The target is a protein from Arthrobacter, annotated as containing an auto-transporter adhesin head GIN domain; the sequence here may be just one domain of it. The binding site spans a series of strands and adjoining loops, rich in aspartate and glutamate.

Target sequence: MSLVAGAEYQITSTGQVVSVECDGGGDVHIEADEVELTLSGDCEDIEVDGDENSITGEDAASLDIEGDSNSATLESVGEVRVEGDENSASVEDAGAINVEGDNNSITYVSGNPVIANEGNNSISIG

The binder is an antibody Fv, which starts as: VH: QVQLQQSGTELVMPGASVKMSCKASGYTFTKYETHWVKQRPGQGLEWIGSILSRSGFTSHNEKFKGKATLTVDESSSTAYMQLSSLTSEDSAVYFCSRKELGKKRKYYWGQGTSVTVSS VL: DIVLTQSPAILSVSPGERVSFSCRASQNIYSSLHWYQQRTNESPRLIIKYAKYLESGIPSRFSGSGSGTDFTLSINSVESEDIADYYCQQIVTAVKTFGGGTKLELK

Here is the predicted structure of the unmutated complex.
């Protein structure tokens, strides 16, 4: 487990199981496939460029999914952006949700996010 | 290397329509957005709208709804914009840009198509 | 629609000076702001994405900062090739908008 304070932590090896503790604005960037990422604390930016990754965490400023077939479960997220296909994200609330890929599923529990759905995607409260 | 080739200069009469193209050359990607941007001489950039290559989903600046029609021919990797009911206000350079979706996302711009509406 | 206000309209600087461009949004756009450079007679090109991330191939003298409604593009030591118009663009909603632009010129 690594502590990150205001820096970027990059995950570059396929199949890693990683726990990261964010400390006030840490960025996490997955560049590999089949990673299981567990986050604790308040992260800044989470970026997912690989495929078939699994992310579980608490709060983040942003979640940006550019790969395919990823799944994320977070709590409060400022902005959710999804540009890949066949991704799923479950958050408790979000300020904005922008989905430009296809066959993505985004679920939020509460709030009134600004929503931009620019593809064949499901974005629903539940 | 991917390059966006836009169709050539158009000199047109008021009231006519013009259809311009934006074609990728080199390697072609199947998942992309094409965006269209207007720039009048000496003026700034104005976003017109966008179209997704696979679904054909479009978004438009409200100012250009009814003016600009966006289409895509995925098999030829070519996007089109048709401008209707041309007036002198439509004289501008029109740029296309392409945003590839997915992991190795890249942004490309065409060279622009100049449209002059003679009065 | 979300309005982006860029200021000032013109920046006049000498080579080697640090310069900053301002972009203010009419509502919270989080970090969904891109910066573009357009030299005379060229197409625009992306220089900063999502407020702070430098696009590949762009010199490190360029940087971006800000979130929410106030955003800044900075060049820490202006070079002659940096003379251009600079635009911000919001991408938080399906309908995108550009700011009015800031022209960078030499004194």
């Amino acid at each position: 487990m690594s502590l990150v304070a205001g820096a970027e932590y990059q995950i570059t090896s396929t199949g890693q199981v990683v726990s990261v503790e964010c400390d006030g604005g840490g960025d996490v960037h997955i560049e590999a496939d089949e990673v299981e990422l567990t986050l604790s604390g308040d992260c800044e930016d989470i970026e997912v460029d690989g495929d078939e990754n699994s992310i579980t965490g608490e709060d983040a400023a942003s979640l940006d999914i550019e790969g395919d077939s990823n799944s994320a479960t977070l709590e409060s997220v400022g902005e959710v952006r999804v540009e890949g296909d066949e991704n799923s994200a479950s958050v408790e609330d979000a300020g904005a949700i922008n989905v430009e890929g296809d066959n993505n599923s985004i679920t939020y529990v509460s709030g009134n996010p600004v929503i931009a759905n620019e593809g064949n995607n499901s974005i629903s409260i539940g | 290397q991917v390059q966006l080739q836009q169709s050539g200069t158009e000199l047109v009469m008021p009231g006519a329509s013009v259809k311009m193209s934006c074609k990728a050359s080199g390697y072609t990607f199947t998942k992309y957005e094409t965006h269209w941007v207007k720039q009048r001489p000496g003026q700034g950039l104005e976003w017109i709208g966008s179209i997704l290559s696979r679904s054909g989903f479009t978004s438009h600046n409200e100012k250009f709804k009814g003016k600009a029609t966006l289409t895509v021919d995925e098999s030829s990797s070519t996007a089109y914009m048709q401008l209707s009911s041309l007036t002198s206000e439509d004289s501008a350079v029109y740029f296309c840009s392409r945003k590839e979706l997915g992991k190795k996302r890249k942004y490309y711009w065409g060279q622009g198509t100049s449209v002059t509406v003679s009065s | 629609d979300i309005v982006l206000t860029q200021s000032p309209a013109i920046l006049s600087v000498s080579p080697g000076e640090r310069v900053s461009f301002s972009c203010r949004a009419s509502q919270n756009i989080y970090s969904s702001l891109h910066w573009y450079q357009q030299r005379t007679n060229e197409s625009p090109r992306l220089i900063i994405k999502y407020a702070k991330y430098l696009e590949s191939g762009i010199p490190s003298r360029f940087s971006g900062s800000g979130s929410g409604t106030d955003f800044t593009l900075s060049i820490n030591s202006v070079e002659s090739e940096d003379i251009a118009d600079y635009y911000c663009q919001q991408i938080v909603t399906a309908v995108k908008t550009f700011g009015g632009g800031t022209k960078l010129e030499l004194k």

Residues are numbered sequentially along each chain. Binder residues carry a VH or VL label, and unlabelled residues belong to the target. Every structure and binding effect here is computed, not measured.

## Trial 1: Neighbouring lysines in CDR-H3

The binder bearing VH p.Lys103Arg and VH p.Lys104His is predicted to engage the target more tightly than the starting design does.

VH Lys103 lies against Asp49, Gly50 and Gly67, with a salt bridge to Asp51 and a backbone hydrogen bond to Glu66. Arginine keeps all this, adds salt bridges to Asp33 and Asp49, and hydrogen-bonds to the Asp49 backbone. Its broad guanidinium group plausibly suits this cluster of carboxylates. VH position 104 has no stable contact before or after, though its contribution cannot be separated. Both substitutions enter the parent sequence, the best design so far, on which each new trial builds.

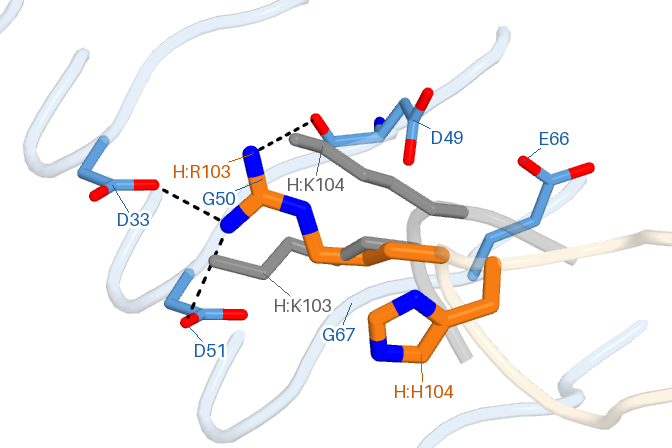
VH p.Lys103Arg and VH p.Lys104His, old side chains in gray and new in orange, with target residues including Asp33, Asp49 and Asp51 in blue. These views use one predicted model apiece and draw its polar contacts as dashes; the description keeps to bonds found in a majority of the models.

## Trial 2: Charges at packing positions

The variant with VH p.Leu101Asp and VL p.Tyr30Arg is scored against the parent sequence, and its predicted binding is far worse.

In the parent, VH Leu101 rests against Glu100, while VL Tyr30 covers Gly78, Glu79, Gly95 and Ala96 and hydrogen-bonds to the Gly95 backbone. The variant cannot be placed reliably, but aspartate would probably repel Glu100, and arginine may be a poor replacement for a flat ring. Neither is kept.

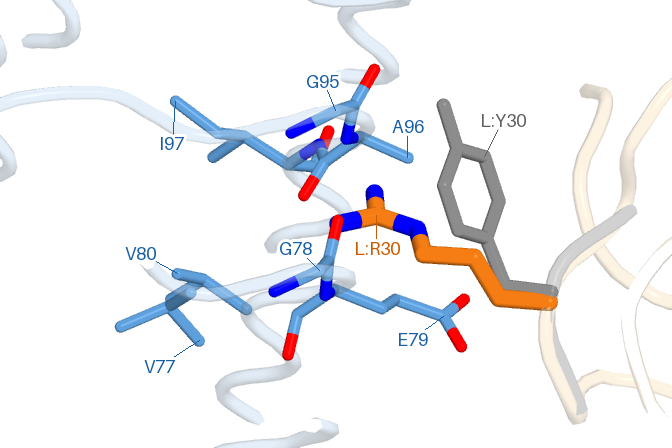
VL p.Tyr30Arg, laid onto the parent's pose beside Gly78, Glu79, Gly95 and Ala96.

## Trial 3: Across the light-chain loops

For VL p.Tyr30Phe, VL p.Tyr53Gly and VL p.Val92Leu, the computed call is much worse binding.

No dependable complex emerges. Phenylalanine lacks the hydroxyl of VL Tyr30, glycine removes the side chain with which VL Tyr53 hydrogen-bonds to Asp27 and Asp45, and leucine adds bulk where VL Val92 grazes the surface around Ala96 and Asn98. Any of these could matter. The parent sequence stands.

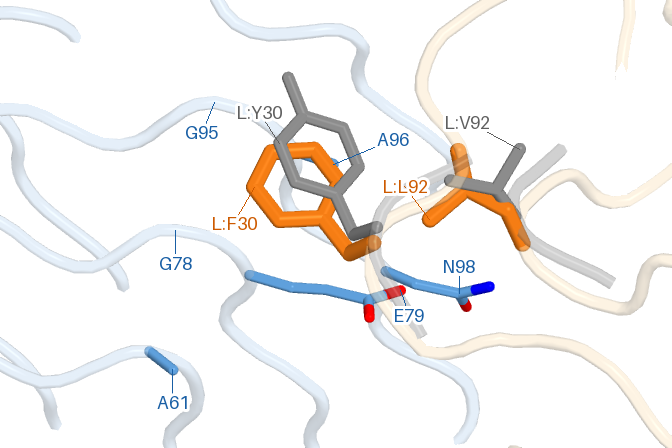
VL p.Tyr30Phe and VL p.Val92Leu, overlaid on the parent's pose near Glu79, Gly95, Ala96 and Asn98.

## Trial 4: CDR-H3 and CDR-L2

Together, VH p.Gly102Lys, VH p.Arg105His and VL p.Tyr50Trp are predicted to make the binder far inferior to the parent sequence.

VH Arg105 forms salt bridges with Glu47, Asp49 and Glu66, which a shorter, mostly neutral histidine is unlikely to maintain. Lysine may not fit where VH Gly102 skims Glu66 and Glu83. VL Tyr50 leans on Arg81 and hydrogen-bonds to Glu83, an arrangement tryptophan could upset. The variant's placement is too uncertain to test these ideas, and it is dropped.

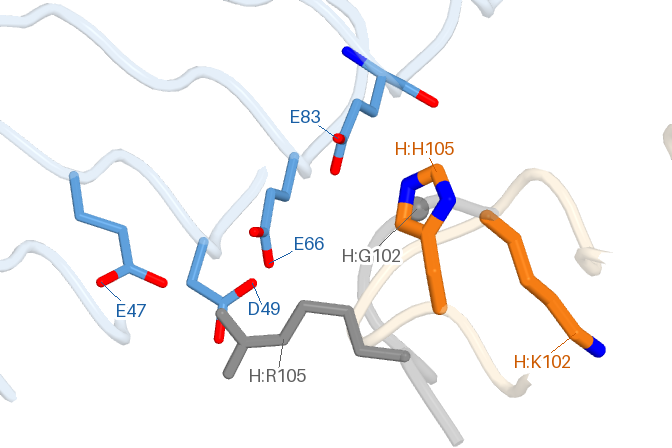
VH p.Arg105His and VH p.Gly102Lys with Glu47, Asp49, Glu66 and Glu83.

## Trial 5: More polar side chains

The variant carrying VH p.Leu52Gln, VL p.Tyr53Lys and VL p.Ile91Thr shows a gain in predicted affinity.

VL Lys53 trades the tyrosine's hydrogen bonds to Asp27 and Asp45 for a salt bridge with Glu47, although it also approaches the positive Arg81. VL Thr91 preserves a backbone hydrogen bond to Asn98. VH Gln52 only brushes Glu100, Asp102 and Glu118, whereas leucine sat against Glu118.

Elsewhere, VH Lys31 gains a salt bridge to Asp102 and VH His104 a backbone hydrogen bond to Asp49, while VH Arg54 loses its bridges to Asp85 and Asp102. Added positive charge may tip this mixed balance. All three substitutions are carried forward.

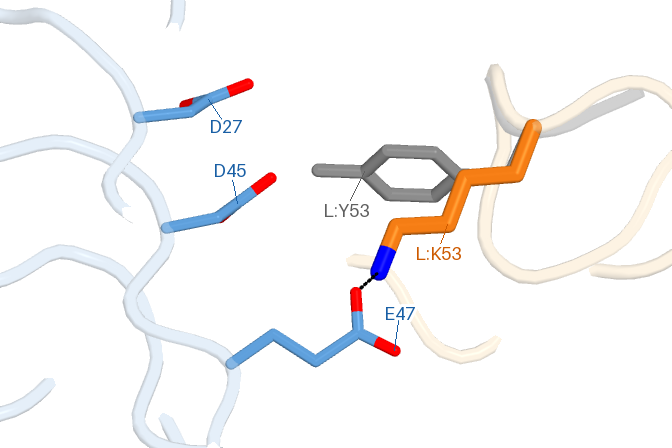
VL p.Tyr53Lys with Asp27, Asp45 and Glu47.

## Trial 6: Changes of size

VH p.Phe57Leu, VH p.Arg103Ser and VL p.Val92Phe are expected to weaken the complex greatly.

Serine is too short and neutral to replace the salt bridges from VH Arg103 to Asp33 and Asp51. The ring of VH Phe57 no longer lies available to Glu118, and a large ring appears at VL position 92, whose backbone bonds to Asn98 in the parent. With no trustworthy bound structure, lost charge and crowding remain only plausible causes. The parent sequence is retained.

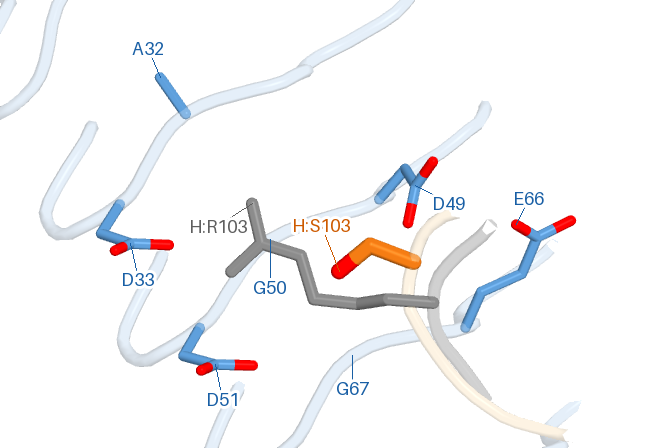
VH p.Arg103Ser, placed on the parent's pose near Asp33, Asp49, Asp51 and Glu66.

## Trial 7: A methionine and a proline

The binder bearing VH p.Thr34Met and VL p.Thr91Pro is predicted to hold the target far less tightly than the parent sequence does.

VL Thr91 bonds to Asn98 through its backbone, as isoleucine did earlier. Proline restricts the backbone and lacks an amide hydrogen, so it may disrupt that geometry. VH Thr34 has no lasting target contact, but methionine could disturb the antibody's own packing. The variant finds no convincing pose and is discarded.

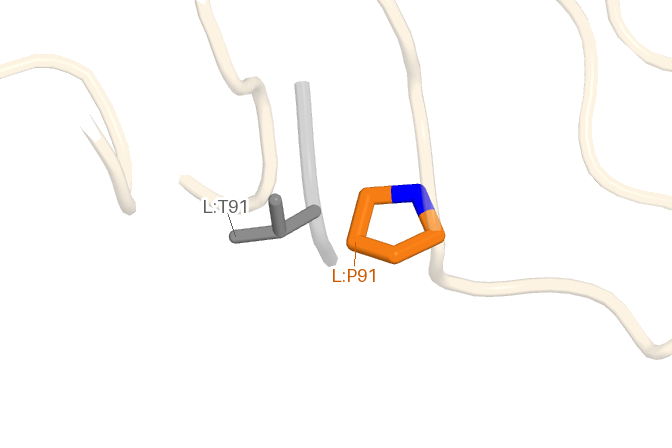
VL p.Thr91Pro, with no target residue close enough to be drawn.

## Trial 8: The CDR-L1 serines

Scored against the parent sequence, the variant with VL p.Ser31Asp and VL p.Ser32Ala has far worse computed binding.

VL Ser31 sits at the edge of Glu79 and Arg81, and VL Ser32 hydrogen-bonds to Glu79. The new complex is unresolved, but the pair probably puts a negative charge beside Glu79 while taking away its hydroxyl partner. Both serines stay.

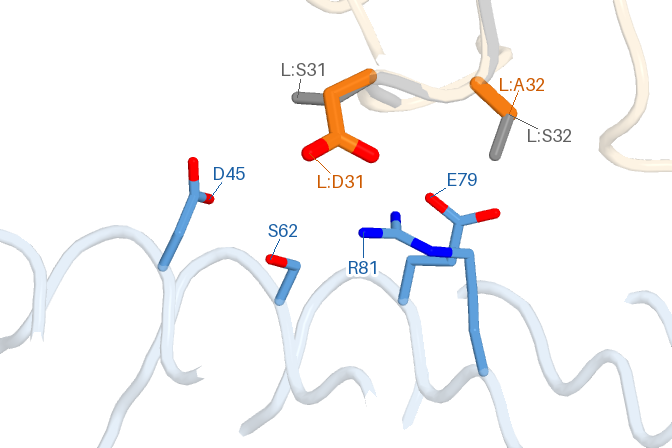
VL p.Ser31Asp and VL p.Ser32Ala, laid onto the parent's pose with Asp45, Ser62, Glu79 and Arg81.

## Trial 9: A glutamate and two rings

For VH p.Glu33Ala, VH p.Phe57Tyr and VH p.Tyr107Phe, the prediction is better binding.

VH Glu33 sits near the like charges of Glu100 and Glu118. Alanine makes no stable contact, but presumably relieves that repulsion. VH Tyr57 keeps the ring against Glu118 and also reaches Asn117, hydrogen-bonding to its backbone. VH position 107 has no steady contact in either form.

The likely benefits seem to outweigh losing the VH His104 bond to Asp49 and the VL Lys52 bridge to Asp27. All three substitutions join the parent sequence.

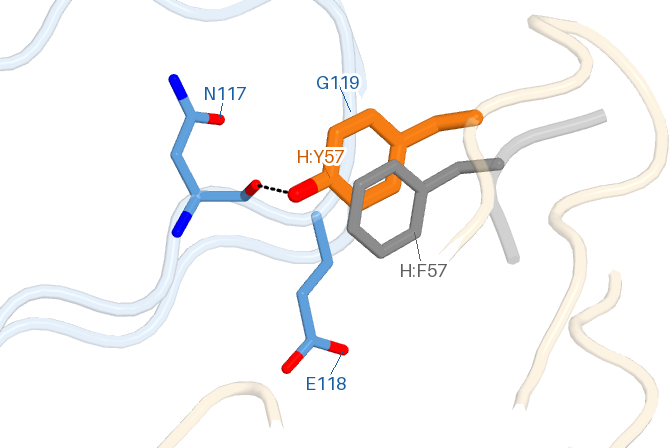
VH p.Phe57Tyr with Asn117, Glu118 and Gly119.

## Trial 10: CDR-H2 and CDR-L3

The variant carrying VH p.Arg54Pro, VH p.Ser55Asp and VL p.Val92Pro shows a large loss in modelled affinity.

The antibody adopts a different pose. VH position 54 gives up its salt bridge with Asp85 and rests on Val4, while VH position 55 moves from around Asp102 to Met1 and Ser2. VL position 92 leaves the Ala96 area for Asp45 and Glu47. Stiffened loops and a more negative CDR-H2 may disfavor the original fit. Nothing is carried forward.

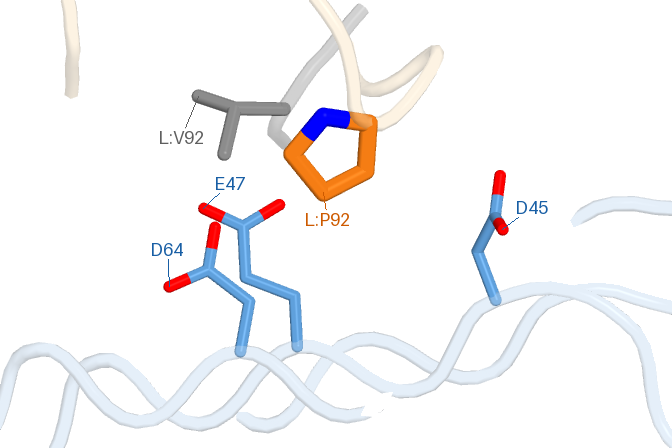
VL p.Val92Pro near Asp45, Glu47 and Asp64, with the parent binder laid onto the new pose.

## Trial 11: Two amides and an acid

VH p.Arg103Asn, VH p.Arg105Gln and VL p.Gln27Glu are expected to leave the complex much weaker.

In the parent, VH Arg103 pairs with Asp33, Asp49 and Asp51, and VH Arg105 with Asp64, Glu66 and Glu83. Their neutral replacements merely graze Glu66 and Glu83, respectively. The pose shifts, and VL Tyr30 loses its bond to the Gly95 backbone. VL position 27 has no firm contact either way, though glutamate adds negative charge. Polarity alone seems unable to replace the salt bridges, and the parent sequence stays.

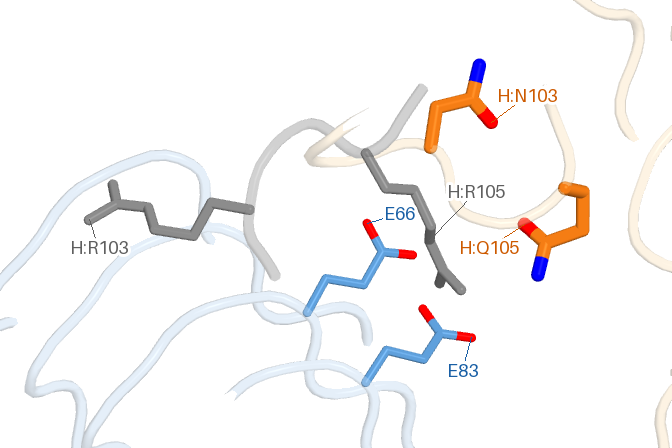
VH p.Arg103Asn and VH p.Arg105Gln near Glu66 and Glu83, with the parent binder overlaid on the new pose.

## Trial 12: Beside the contact residues

The binder bearing VH p.Phe29Ser, VH p.Lys106Arg and VL p.Ile29Val is predicted to engage the target more tightly than the parent sequence does.

None of the old residues contacts the target steadily, and of the new ones only VL Val29 brushes it, at Glu79. Direct contacts therefore do not explain the result. The effect may be indirect: VH Gln52 exchanges a hydrogen bond to Asp102 for bonds to Glu100 and Glu118, and settles against Glu118. All three substitutions are adopted.

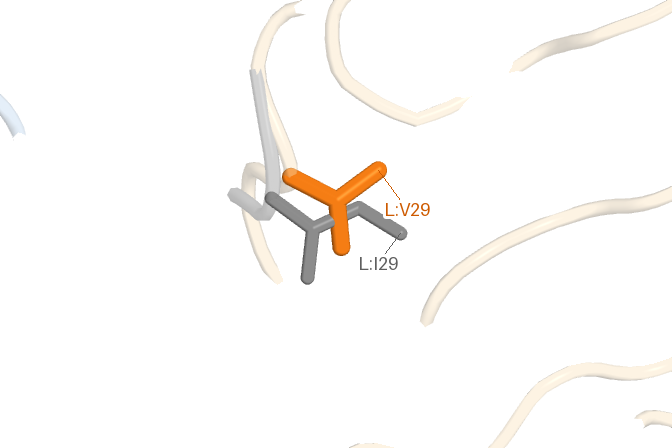
VL p.Ile29Val, with no target residue near enough to appear.

## Trial 13: A histidine and two reversions

The variant with VH p.Gln52His, VH p.Arg103Lys and VL p.Thr91Ile is scored against the parent sequence, and its predicted binding is about equivalent.

VH His52 keeps the hydrogen bond to Glu100 and touches Glu118 without bonding to it. VH Lys103 retains the Asp51 salt bridge and Glu66 backbone bond, but loses the bridges to Asp33 and Asp49. VL Ile91 still bonds to Asn98. Elsewhere, VL Ala94 gains packing against Glu118 and VH Arg54 loses its Asp85 bridge. These changes may be individually mild or may offset each other. The parent sequence is kept.

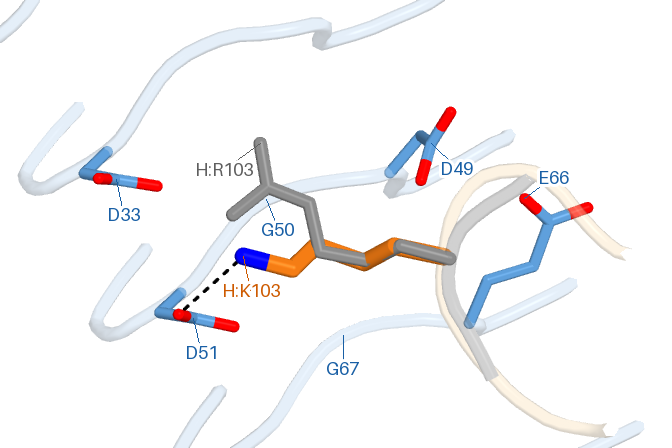
VH p.Arg103Lys with Asp33, Asp49, Asp51 and Glu66.

## Trial 14: Two leucines and a glycine

VH p.Gln52Leu, VH p.His104Gly and VL p.Val92Leu are predicted to make binding far inferior to that of the parent sequence.

VH Leu52 still lies against Glu118, but cannot hydrogen-bond to it or to Glu100. VH Gly104 loses the histidine's light contact with Glu31, Asp49 and Glu66, and may loosen the loop. VL Leu92 gains packing against Ala96 and a backbone bond to Asn98, so the contacts only partly explain such a large drop. The variant is set aside.

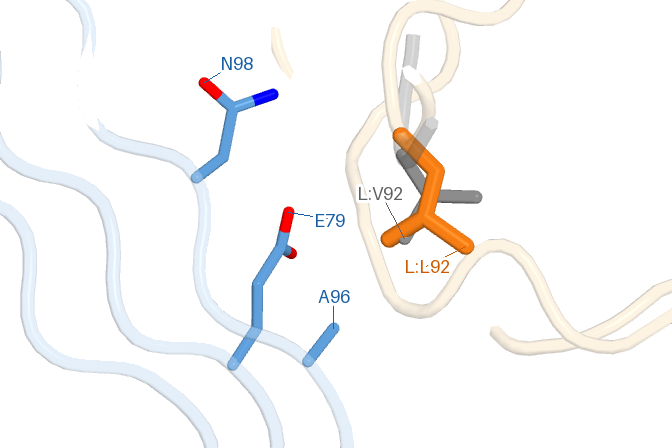
VL p.Val92Leu with Glu79, Ala96 and Asn98.

## What this target wants

The best design is the one from trial 12, combining the substitutions of trials 1, 5, 9 and 12. It is predicted to bind far better than the start, through a confidently modelled interface.

Final sequence: VH: QVQLQQSGTELVMPGASVKMSCKASGYTSTKYATHWVKQRPGQGLEWIGSIQSRSGYTSHNEKFKGKATLTVDESSSTAYMQLSSLTSEDSAVYFCSRKELGRHRRFYWGQGTSVTVSS VL: DIVLTQSPAILSVSPGERVSFSCRASQNVYSSLHWYQQRTNESPRLIIKYAKKLESGIPSRFSGSGSGTDFTLSINSVESEDIADYYCQQTVTAVKTFGGGTKLELK

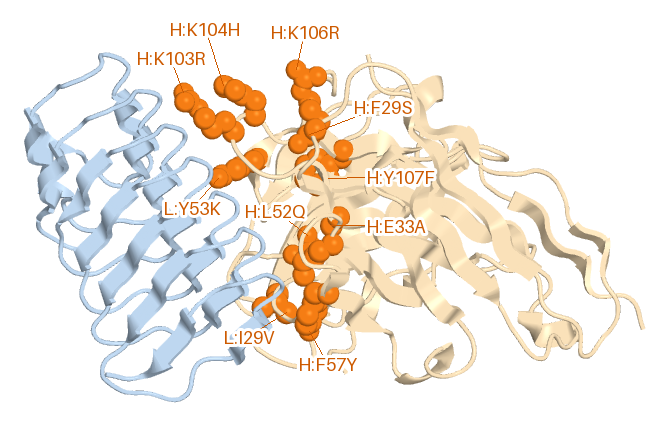
The final complex, with the target in pale blue, the binder in pale orange and side chains that differ from the start as orange spheres.

The predictions favor long, positive side chains facing the target's acidic clusters. CDR-H3 is central: VH Arg103 meets Asp33, Asp49 and Asp51, VH Arg105 meets Asp64, Glu66 and Glu83, and VH Lys99 meets Glu83 and Glu100. Lysine also appears workable at VH position 103. VH Lys31, VH Arg54, VL Lys52, VL Lys53 and VL Lys96 supply the surrounding salt bridges.

Between the charges, the favored design packs VL Tyr30 over Gly78 and Gly95, VL Tyr50 against Arg81, VH Tyr57 against Glu118 and VH Leu101 against Glu100. It has a hydrogen-bonding side chain at VH position 52, small hydroxyls at VL positions 31 and 32, and a neutral alanine at VH position 33. Either threonine or isoleucine at VL position 91 preserves the backbone bond to Asn98.

The predictions disfavor acids near target carboxylates, neutral replacements for VH Arg103 and VH Arg105, and prolines in the contact loops. Every variant that replaces VL Val92 also fares far worse. Because substitutions always come in groups, each of these single-position preferences remains an inference.